Client: An exposed phenylalanine sits on a helix in this site on outer membrane protein assembly factor BamE, from Clostridia. I have an antibody Fv designed against it.

The target sequence is: MKEFVWKHKKLTVIGFAILFFFSRNIIIHTFSTEKWEKYPENRVDMVDDLLEKNELLGMTKQEVFLLLGQPTENAYFKTENNMVYYLGPERGLIRIDSEWLVLEIQENRVSKVDICRD

The starting design is: VH: EVQLVESGGDLVKPGGSLKLSCAASGFDFDDYSMSWVRQTPDKRLEWVATIGRGEYNKYYPDTVKGRFTISRDNAKNTLYLQMSSLKSEDTAMYYCTRDLKSGSYSLYLMEYWGQGTSVTVSS VL: NIMMTQSPSSLAVSAGEKVTMNCKSSQSLSADSDGNYFFAWYQQKPGQSPKLLIYWASTRLSGVPDRFTGSGSGTDFTLTISSVQTEDLAVYYCHQYDFESPATFGGGTKLEIK

Predicted complex (target, then binder):
Amino acid sequence: MKEFVWKHKKLTVIGFAILFFFSRNIIIHTFSTEKWEKYPENRVDMVDDLLEKNELLGMTKQEVFLLLGQPTENAYFKTENNMVYYLGPERGLIRIDSEWLVLEIQENRVSKVDICRD
Amino acid sequence: EVQLVESGGDLVKPGGSLKLSCAASGFDFDDYSMSWVRQTPDKRLEWVATIGRGEYNKYYPDTVKGRFTISRDNAKNTLYLQMSSLKSEDTAMYYCTRDLKSGSYSLYLMEYWGQGTSVTVSS
Amino acid sequence: NIMMTQSPSSLAVSAGEKVTMNCKSSQSLSADSDGNYFFAWYQQKPGQSPKLLIYWASTRLSGVPDRFTGSGSGTDFTLTISSVQTEDLAVYYCHQYDFESPATFGGGTKLEIK
Repeated sequence: MKEFVWKHKKLTVIGFAILFFFSRNIIIHTFSTEKWEKYPENRVDMVDDLLEKNELLGMTKQEVFLLLGQPTENAYFKTENNMVYYLGPERGLIRIDSEWLVLEIQENRVSKVDICRD
Repeated sequence: EVQLVESGGDLVKPGGSLKLSCAASGFDFDDYSMSWVRQTPDKRLEWVATIGRGEYNKYYPDTVKGRFTISRDNAKNTLYLQMSSLKSEDTAMYYCTRDLKSGSYSLYLMEYWGQGTSVTVSS
Repeated sequence: NIMMTQSPSSLAVSAGEKVTMNCKSSQSLSADSDGNYFFAWYQQKPGQSPKLLIYWASTRLSGVPDRFTGSGSGTDFTLTISSVQTEDLAVYYCHQYDFESPATFGGGTKLEIK
């Protein structure tokens, strides 16, 4: 009785820990417009999901705005014909630079999608 | 019920400073972008500032850029407008607004308006 | 900046009449891929704050009566009230909210009921 109850409690705790880890990992890496706007420094964690689920090539500037919100003000990579989004600190062990999503625009549509480091 | 209650409007001298507050209730505050819009004595409406759902994305017209700062405290459900270097042209009724959402998209247009707080800049 | 010019500046009509008011932008406004323009109409009744009526140029906000119709494209936008009611006494403002330009409002059209 005592070993069975203890073993069931241990398995339940391990089960919740595994579910918590996977649930937290899914939430962090899943793109949403709300999280993108609220947490600009965490965009590096969701940008791959964004690109997988959304074909940015060929979107109009207006569609990009509705999806991603306002481009970043005073962005390092900003030119006359692009939309630039700060993604947060670069991914990896040594995080000196930032990552940026750079969308080149031709004829009101996204013509190129790049992730750049400054 | 959505409520937006502005406060902090006052009579100030040119060059002075003033901080407006907007207490929000009846909705999940951190799910909405928020704006300030002013109505001048001649009844014209002028956009003043917008802040995104987080605390970071802030936008201003050139007329107030560098003088006004929009901010929000999502823990207190409060929107702020810090005004400095005030001019007579800043005399207006200042409205706190909640932007419209369509699904998960913010449209950055003013769905709900408070009653306003009056700012007068005069010698 | 995109200037929004409303006409007429004021008008007076009898209850039940059709009213049309216009808003012209200094530049063609943006639209999404579905043709929804970043354009809105507001109503401000005496002593009240402005109230959003129509967005995307033609989409009525929930609770706005069917007598209010927005239309237009490019630079030319129209608000029509098919059968004016006494409670429609207000100033009507047009508004562009294109993300590439500072948001701007028209000067207003004052509607009076005879």

How do they meet?

Consultant: All structures and binding effects here are predicted by computation, not measured. Numbering runs sequentially along each chain. That phenylalanine, target F65, lies against heavy-chain Y108 and light-chain F99. The heavy chain also covers target E34, E37 and K38, while the light chain meets target K61, Q62, E63 and L66. Each variant is built on and compared with the best design so far, the reference.

Client: What does light-chain A31L do?

Consultant: It underperforms in silico. The CDR-L1 alanine only grazes target Q62, and the leucine variant has no reliable placement, so contacts don't explain the loss.

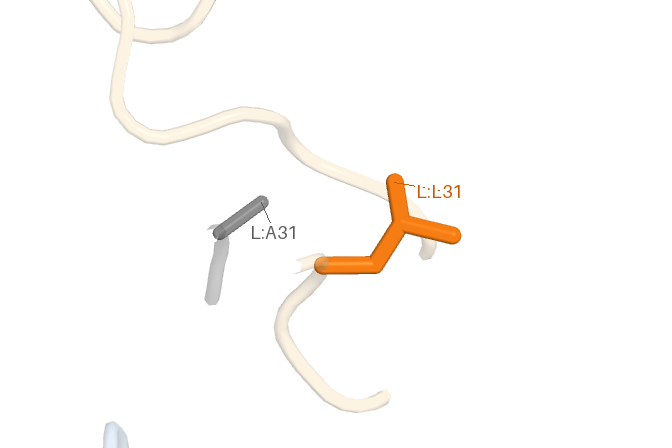
Light-chain A31L, with the old side chain gray and the new orange; target residues, blue in close-ups, are too distant to appear. Dashes in these pictures mark polar contacts in a single prediction; a bond that most other predictions lack is treated as absent in the text.

Client: And heavy-chain R53Q, in CDR-H2?

Consultant: That scores below the reference. Arginine rests against target E34, E37 and K38, making a salt bridge and a backbone hydrogen bond with E37. The glutamine variant cannot be placed confidently. In this design, the arginine's charge and reach probably help it hold the glutamates.

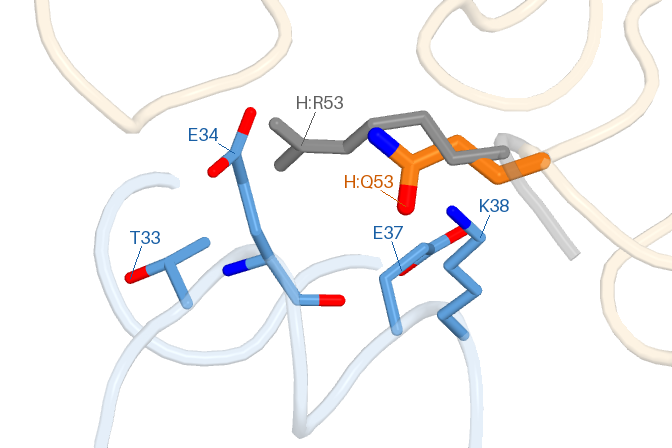
Heavy-chain R53Q beside target T33, E34, E37 and K38.

Client: What about heavy-chain R53N with heavy-chain S104T?

Consultant: The pair is predicted to be damaging. Asparagine cannot reproduce the salt bridge to target E37, while the original CDR-H3 serine only brushes target T33. No dependable arrangement emerges, and the two effects can't be separated.

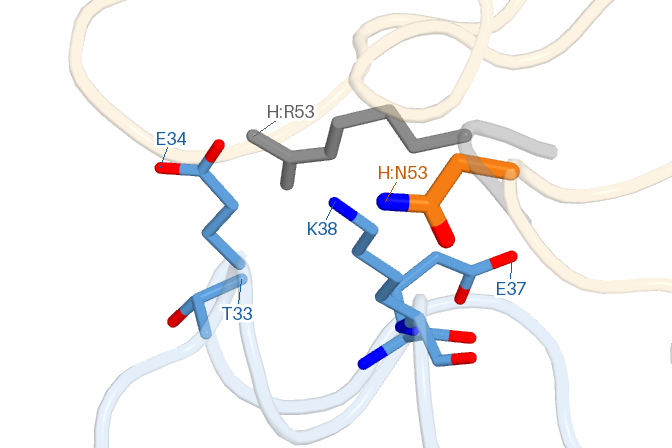
Heavy-chain R53N with target T33, E34, E37 and K38.

Client: How does heavy-chain G54K fare?

Consultant: It brings a large predicted loss. This CDR-H2 glycine sits at the edge of target E37 and K38. Lysine may crowd them or strain the loop, though there is no trustworthy pose to confirm either.

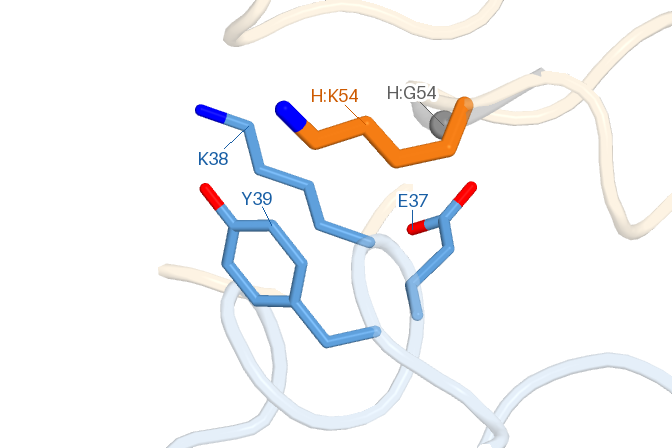
Heavy-chain G54K laid onto the earlier design's pose, near target E37, K38 and Y39.

Client: Suppose heavy-chain S104G comes with light-chain S30A and F99T?

Consultant: They are predicted to be tolerated, scoring about level, so the reference stays. Glycine grazes target T33 as serine does. Alanine keeps contact with target Q62 but loses the hydrogen bond. In CDR-L3, threonine retains target F65 while giving up K61, Q62 and Q70. Heavy-chain Y59 may compensate, newly touching target F65 and hydrogen-bonding to the backbone of target Q70.

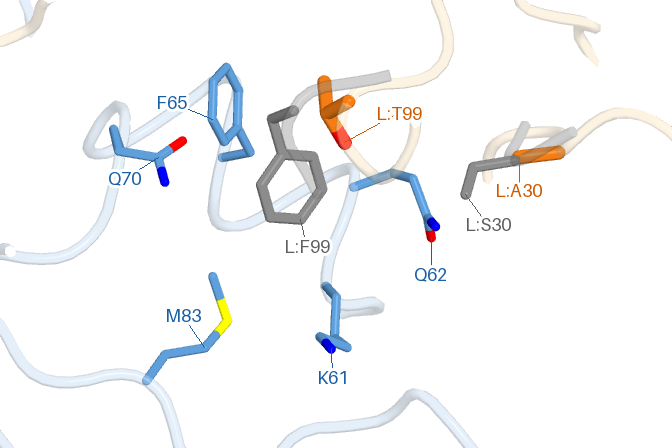
Light-chain F99T and S30A among target K61, Q62, F65, Q70 and M83.

Client: And heavy-chain Y56L with light-chain W56P?

Consultant: The modelled interaction gets weaker. The CDR-H2 tyrosine lies against target P40, and the CDR-L2 tryptophan against target L66. The variant's placement is uncertain, but removing both rings probably costs hydrophobic contact, and proline may distort its loop.

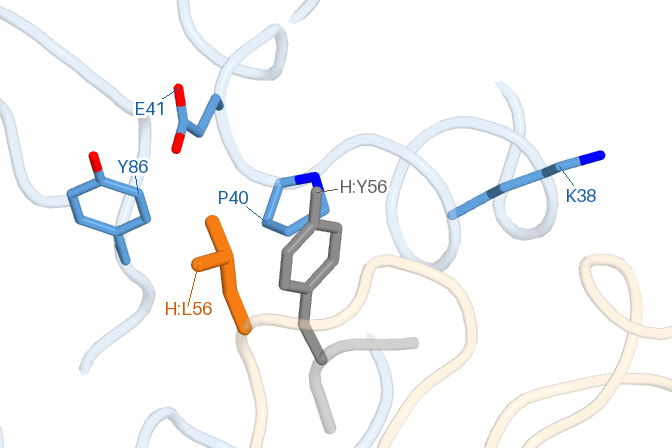
Heavy-chain Y56L near target K38, P40, E41 and Y86.

Client: What happens with heavy-chain N57D?

Consultant: The modelled interaction gets stronger, and this becomes the reference. The CDR-H2 asparagine hardly reaches target E37 and R43, whereas aspartate forms a salt bridge with R43. A complementary charge without extra bulk plausibly explains the gain. Heavy-chain S106 also gains a hydrogen bond to target E37, and heavy-chain Y108 meets target Q70.

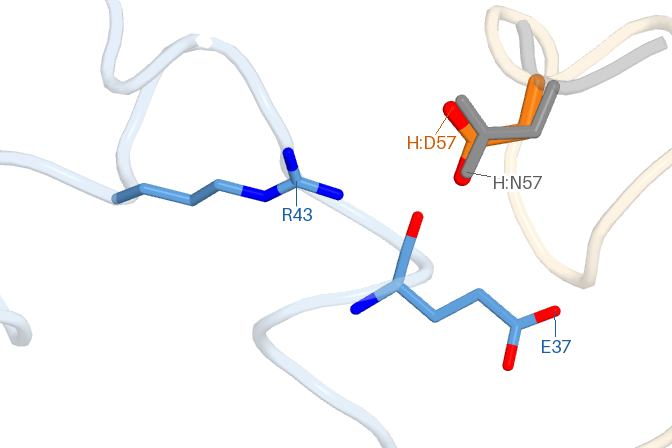
Heavy-chain N57D beside target E37 and R43.

Client: How does light-chain A31L do on this background?

Consultant: It scores below the new reference. Leucine, like alanine, only skims target Q62. Heavy-chain Y59 gains a hydrogen bond to the backbone of target Q70, and heavy-chain K65 a salt bridge with target E73, so the contacts leave the loss unexplained.

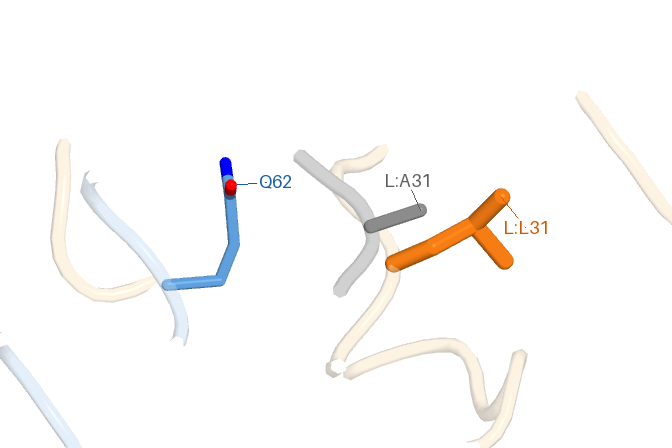
Light-chain A31L next to target Q62.

Client: And heavy-chain Y56I together with light-chain A31L?

Consultant: That is a predicted loss. Isoleucine keeps the tyrosine's contact with target P40, and leucine stays marginal to target Q62. Heavy-chain S33 loses a hydrogen bond to target E37, and heavy-chain Y59 leaves target E73. Since the leucine underperforms alone, isoleucine can't be singled out.

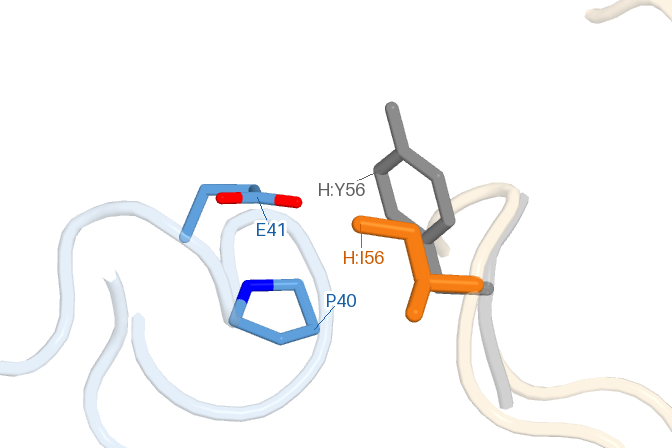
Heavy-chain Y56I with target P40 and E41.

Client: What about heavy-chain R53H, D57Q and Y105T?

Consultant: This variant outperforms the reference in silico, and all three substitutions carry forward. In CDR-H3, tyrosine touches target T33, L66 and L67; the smaller threonine sits against F65 and L66 and hydrogen-bonds to the L66 backbone. Histidine still contacts target E37 and K38, but the salt bridges to E37 and R43 both go, and glutamine makes only glancing contacts.

Meanwhile heavy-chain S104 settles against target T33 and E34, and heavy-chain S106 adds a backbone hydrogen bond to target E37. A closer-fitting CDR-H3 may outweigh the lost charge pairs, though no single substitution can take the credit.

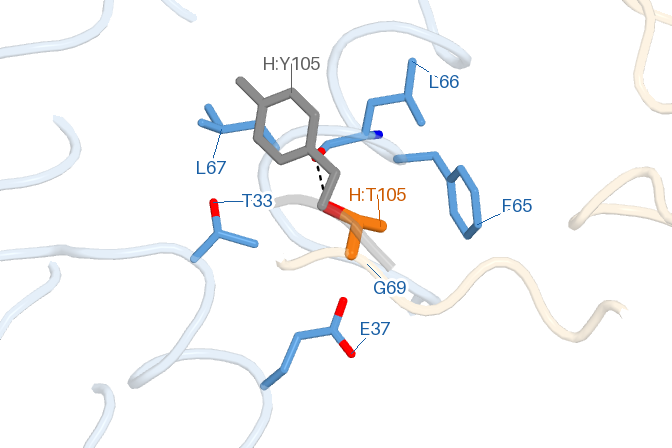
Heavy-chain Y105T among target T33, E37, F65, L66, L67 and G69.

Client: How do heavy-chain T105S and L107V fare with light-chain F99Y?

Consultant: They score far below the reference. Serine removes a methyl from the threonine lying on target F65 and L66, and valine shortens a leucine at their fringe. Tyrosine adds a hydroxyl to a ring surrounded by target K61, Q62, F65 and M83. Any of these could disturb that patch, but the variant has no reliable structure to show which.

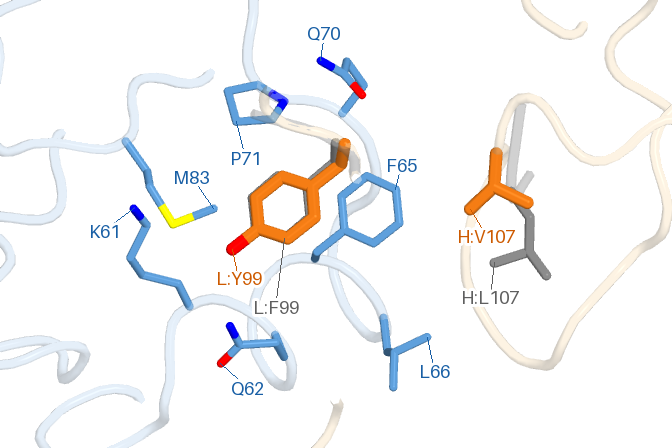
Light-chain F99Y and heavy-chain L107V with target K61, Q62, F65, L66, Q70, P71 and M83.

Client: And heavy-chain Q57D with heavy-chain T105I?

Consultant: The predicted interaction is about unchanged, and the reference stands. Isoleucine spreads onto target T33, E37 and G69 as well as F65 and L66, but the hydrogen bond to the L66 backbone disappears. So does the backbone bond between heavy-chain S106 and target E37. Aspartate finds no lasting partner here. Broader contact seems to offset the lost polar bonds.

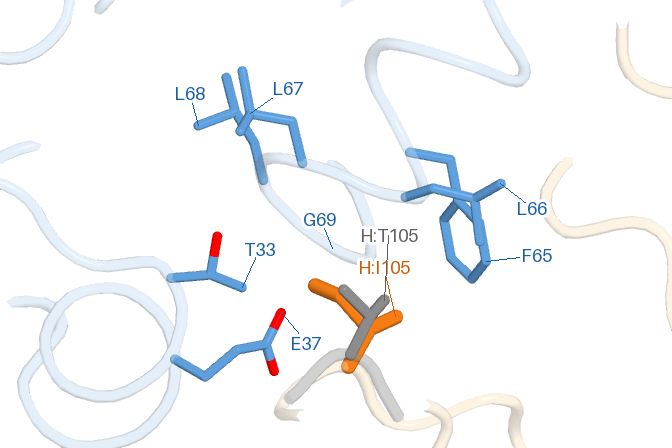
Heavy-chain T105I among target T33, E37, F65, L66, L67, L68 and G69.

Client: What does heavy-chain H53E do with light-chain S30L?

Consultant: The combination underperforms in silico. Glutamate touches target E37 and K38 as histidine does, but puts a negative charge beside E37. Leucine preserves the serine's contact with target Q62. Repulsion is the likelier cause, though it isn't isolated.

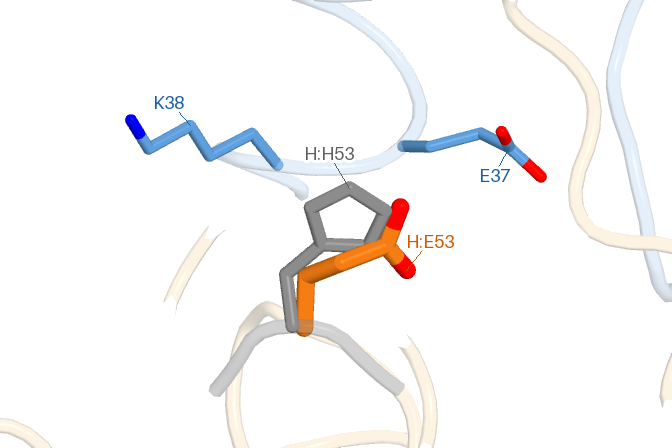
Heavy-chain H53E beside target E37 and K38.

Client: What about heavy-chain E55G, Q57N and T105G?

Consultant: The modelled interaction gets much weaker. The original glutamate has no stable target contact and the glutamine only faint ones, whereas the threonine engages target F65 and L66. Losing that side chain is a plausible cause, and two new glycines could loosen the loops, but the variant's placement is too uncertain to tell.

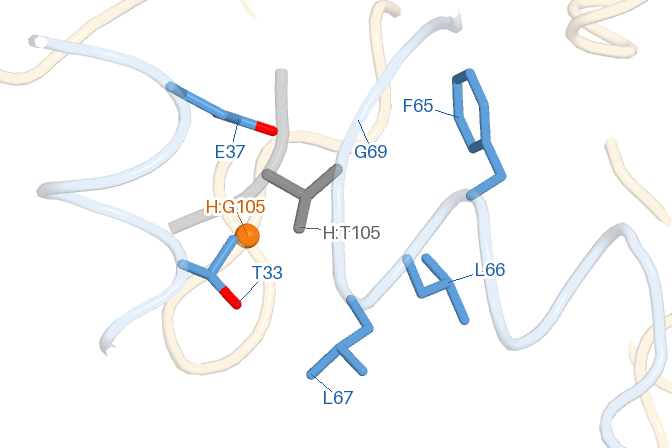
Heavy-chain T105G with target T33, E37, F65, L66, L67 and G69.

Client: And heavy-chain H53Q, Q57D and T105I?

Consultant: These score level with the reference and aren't kept. Glutamine holds onto target K38 but leaves E37, and aspartate merely brushes target P40 and R43. Isoleucine again covers more surface, now including target L68, while the same two backbone hydrogen bonds vanish. It looks like another even trade.

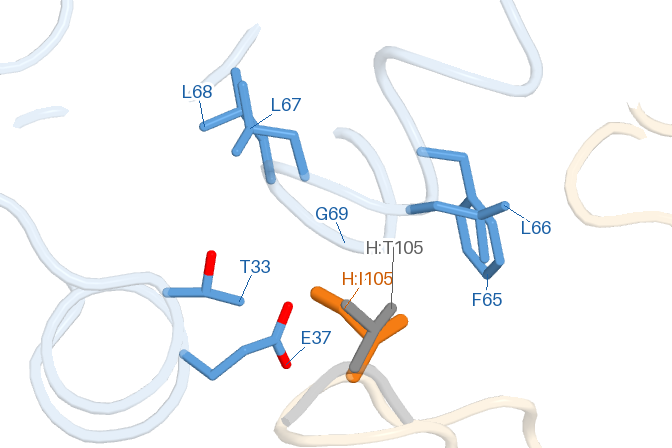
Heavy-chain T105I near target T33, E37, F65, L66, L67, L68 and G69.

Client: What happens with heavy-chain S33Q and H53Q?

Consultant: The pair is predicted to be advantageous and becomes the reference. Heavy-chain Q53 keeps the histidine's contact with target K38 and hydrogen-bonds to target E37, a natural role for an amide facing a carboxylate. In CDR-H1, neither serine nor glutamine steadily touches the target, so any effect there is probably indirect. Heavy-chain L107 now rests on target F65, and heavy-chain Y108 hydrogen-bonds to target Q70. Heavy-chain Q53 underperforms in the starting design, so its value seems to depend on its neighbours.

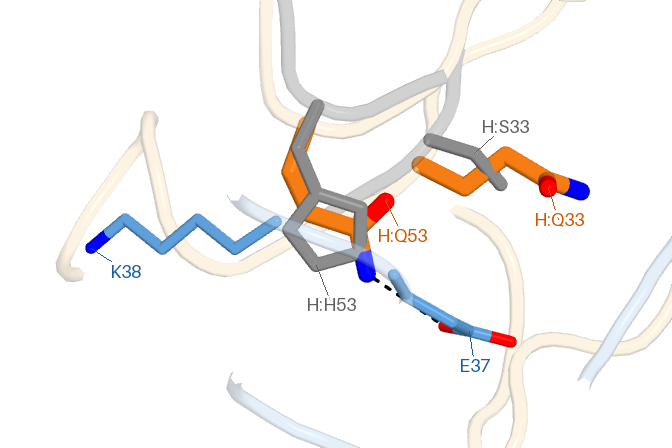
Heavy-chain H53Q and S33Q with target E37 and K38.

Client: How does heavy-chain Y56W fare with light-chain S33M and F99S?

Consultant: It is predicted to be severely damaging. Tryptophan leaves target P40 and scarcely reaches E41. Methionine loses the serine's hydrogen bond to target E63. Light-chain S99 only skims target F65, Q70 and P71, giving up the phenylalanine's broad contact. Light-chain D32 also replaces light-chain S30 at target Q62. Weakening three spots together probably explains the size of the loss.

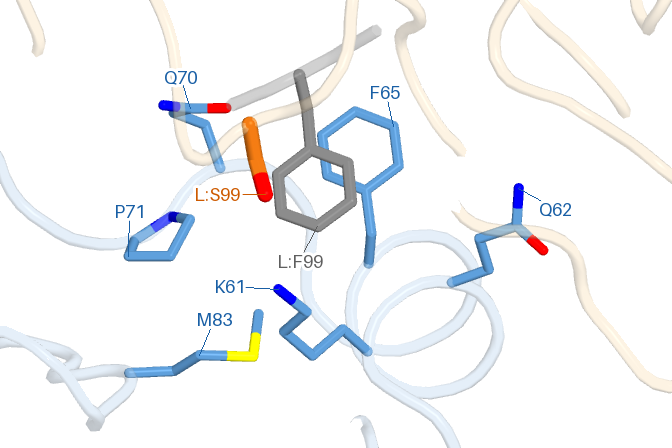
Light-chain F99S among target K61, Q62, F65, Q70, P71 and M83.

Client: Which design comes out best overall?

Consultant: The one carrying heavy-chain S33Q, R53Q, N57Q and Y105T relative to the start, with the light chain unchanged. It scores far above the starting design, and its predicted interface is moderately confident.

Its sequence is: VH: EVQLVESGGDLVKPGGSLKLSCAASGFDFDDYQMSWVRQTPDKRLEWVATIGQGEYQKYYPDTVKGRFTISRDNAKNTLYLQMSSLKSEDTAMYYCTRDLKSGSTSLYLMEYWGQGTSVTVSS VL: NIMMTQSPSSLAVSAGEKVTMNCKSSQSLSADSDGNYFFAWYQQKPGQSPKLLIYWASTRLSGVPDRFTGSGSGTDFTLTISSVQTEDLAVYYCHQYDFESPATFGGGTKLEIK

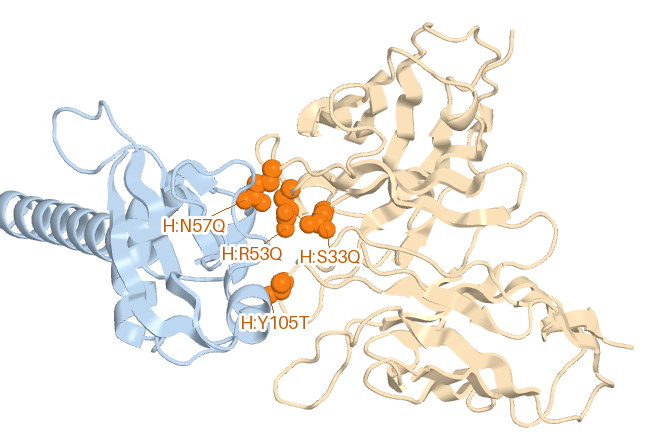
The whole final complex, with the target pale blue, the binder pale orange and the side chains that differ from the start as orange spheres.

Client: So what does this target want from a binder?

Consultant: The predictions favor hydrophobic cover over target F65 and L66, supplied by heavy-chain L107 and Y108 and light-chain F38, W56 and F99. At heavy-chain 105 they favor a compact, branched side chain: threonine also bonds to the target backbone, and isoleucine is tolerated in combination.

Target E37 suits hydrogen-bond donors, here heavy-chain Q53 and S106. The target's lysines pair with acids, K38 with heavy-chain D30 and D31, and K61 with light-chain E100. Heavy-chain Y56 and Q57 cover target P40, while light-chain S30 and S33 hydrogen-bond to target Q62 and E63. Salt bridges to target E37 and R43 appear useful in the earlier designs, but the best one does without them.

The predictions argue against lysine at heavy-chain 54 and leucine at light-chain 31. With less certainty, because the substitutions come in groups, they also disfavor an acid at heavy-chain 53, serine or glycine at heavy-chain 105, and replacing heavy-chain Y56. At light-chain 99, threonine is tolerated in one combination, but tyrosine and serine both accompany large predicted losses, so phenylalanine is the safer choice.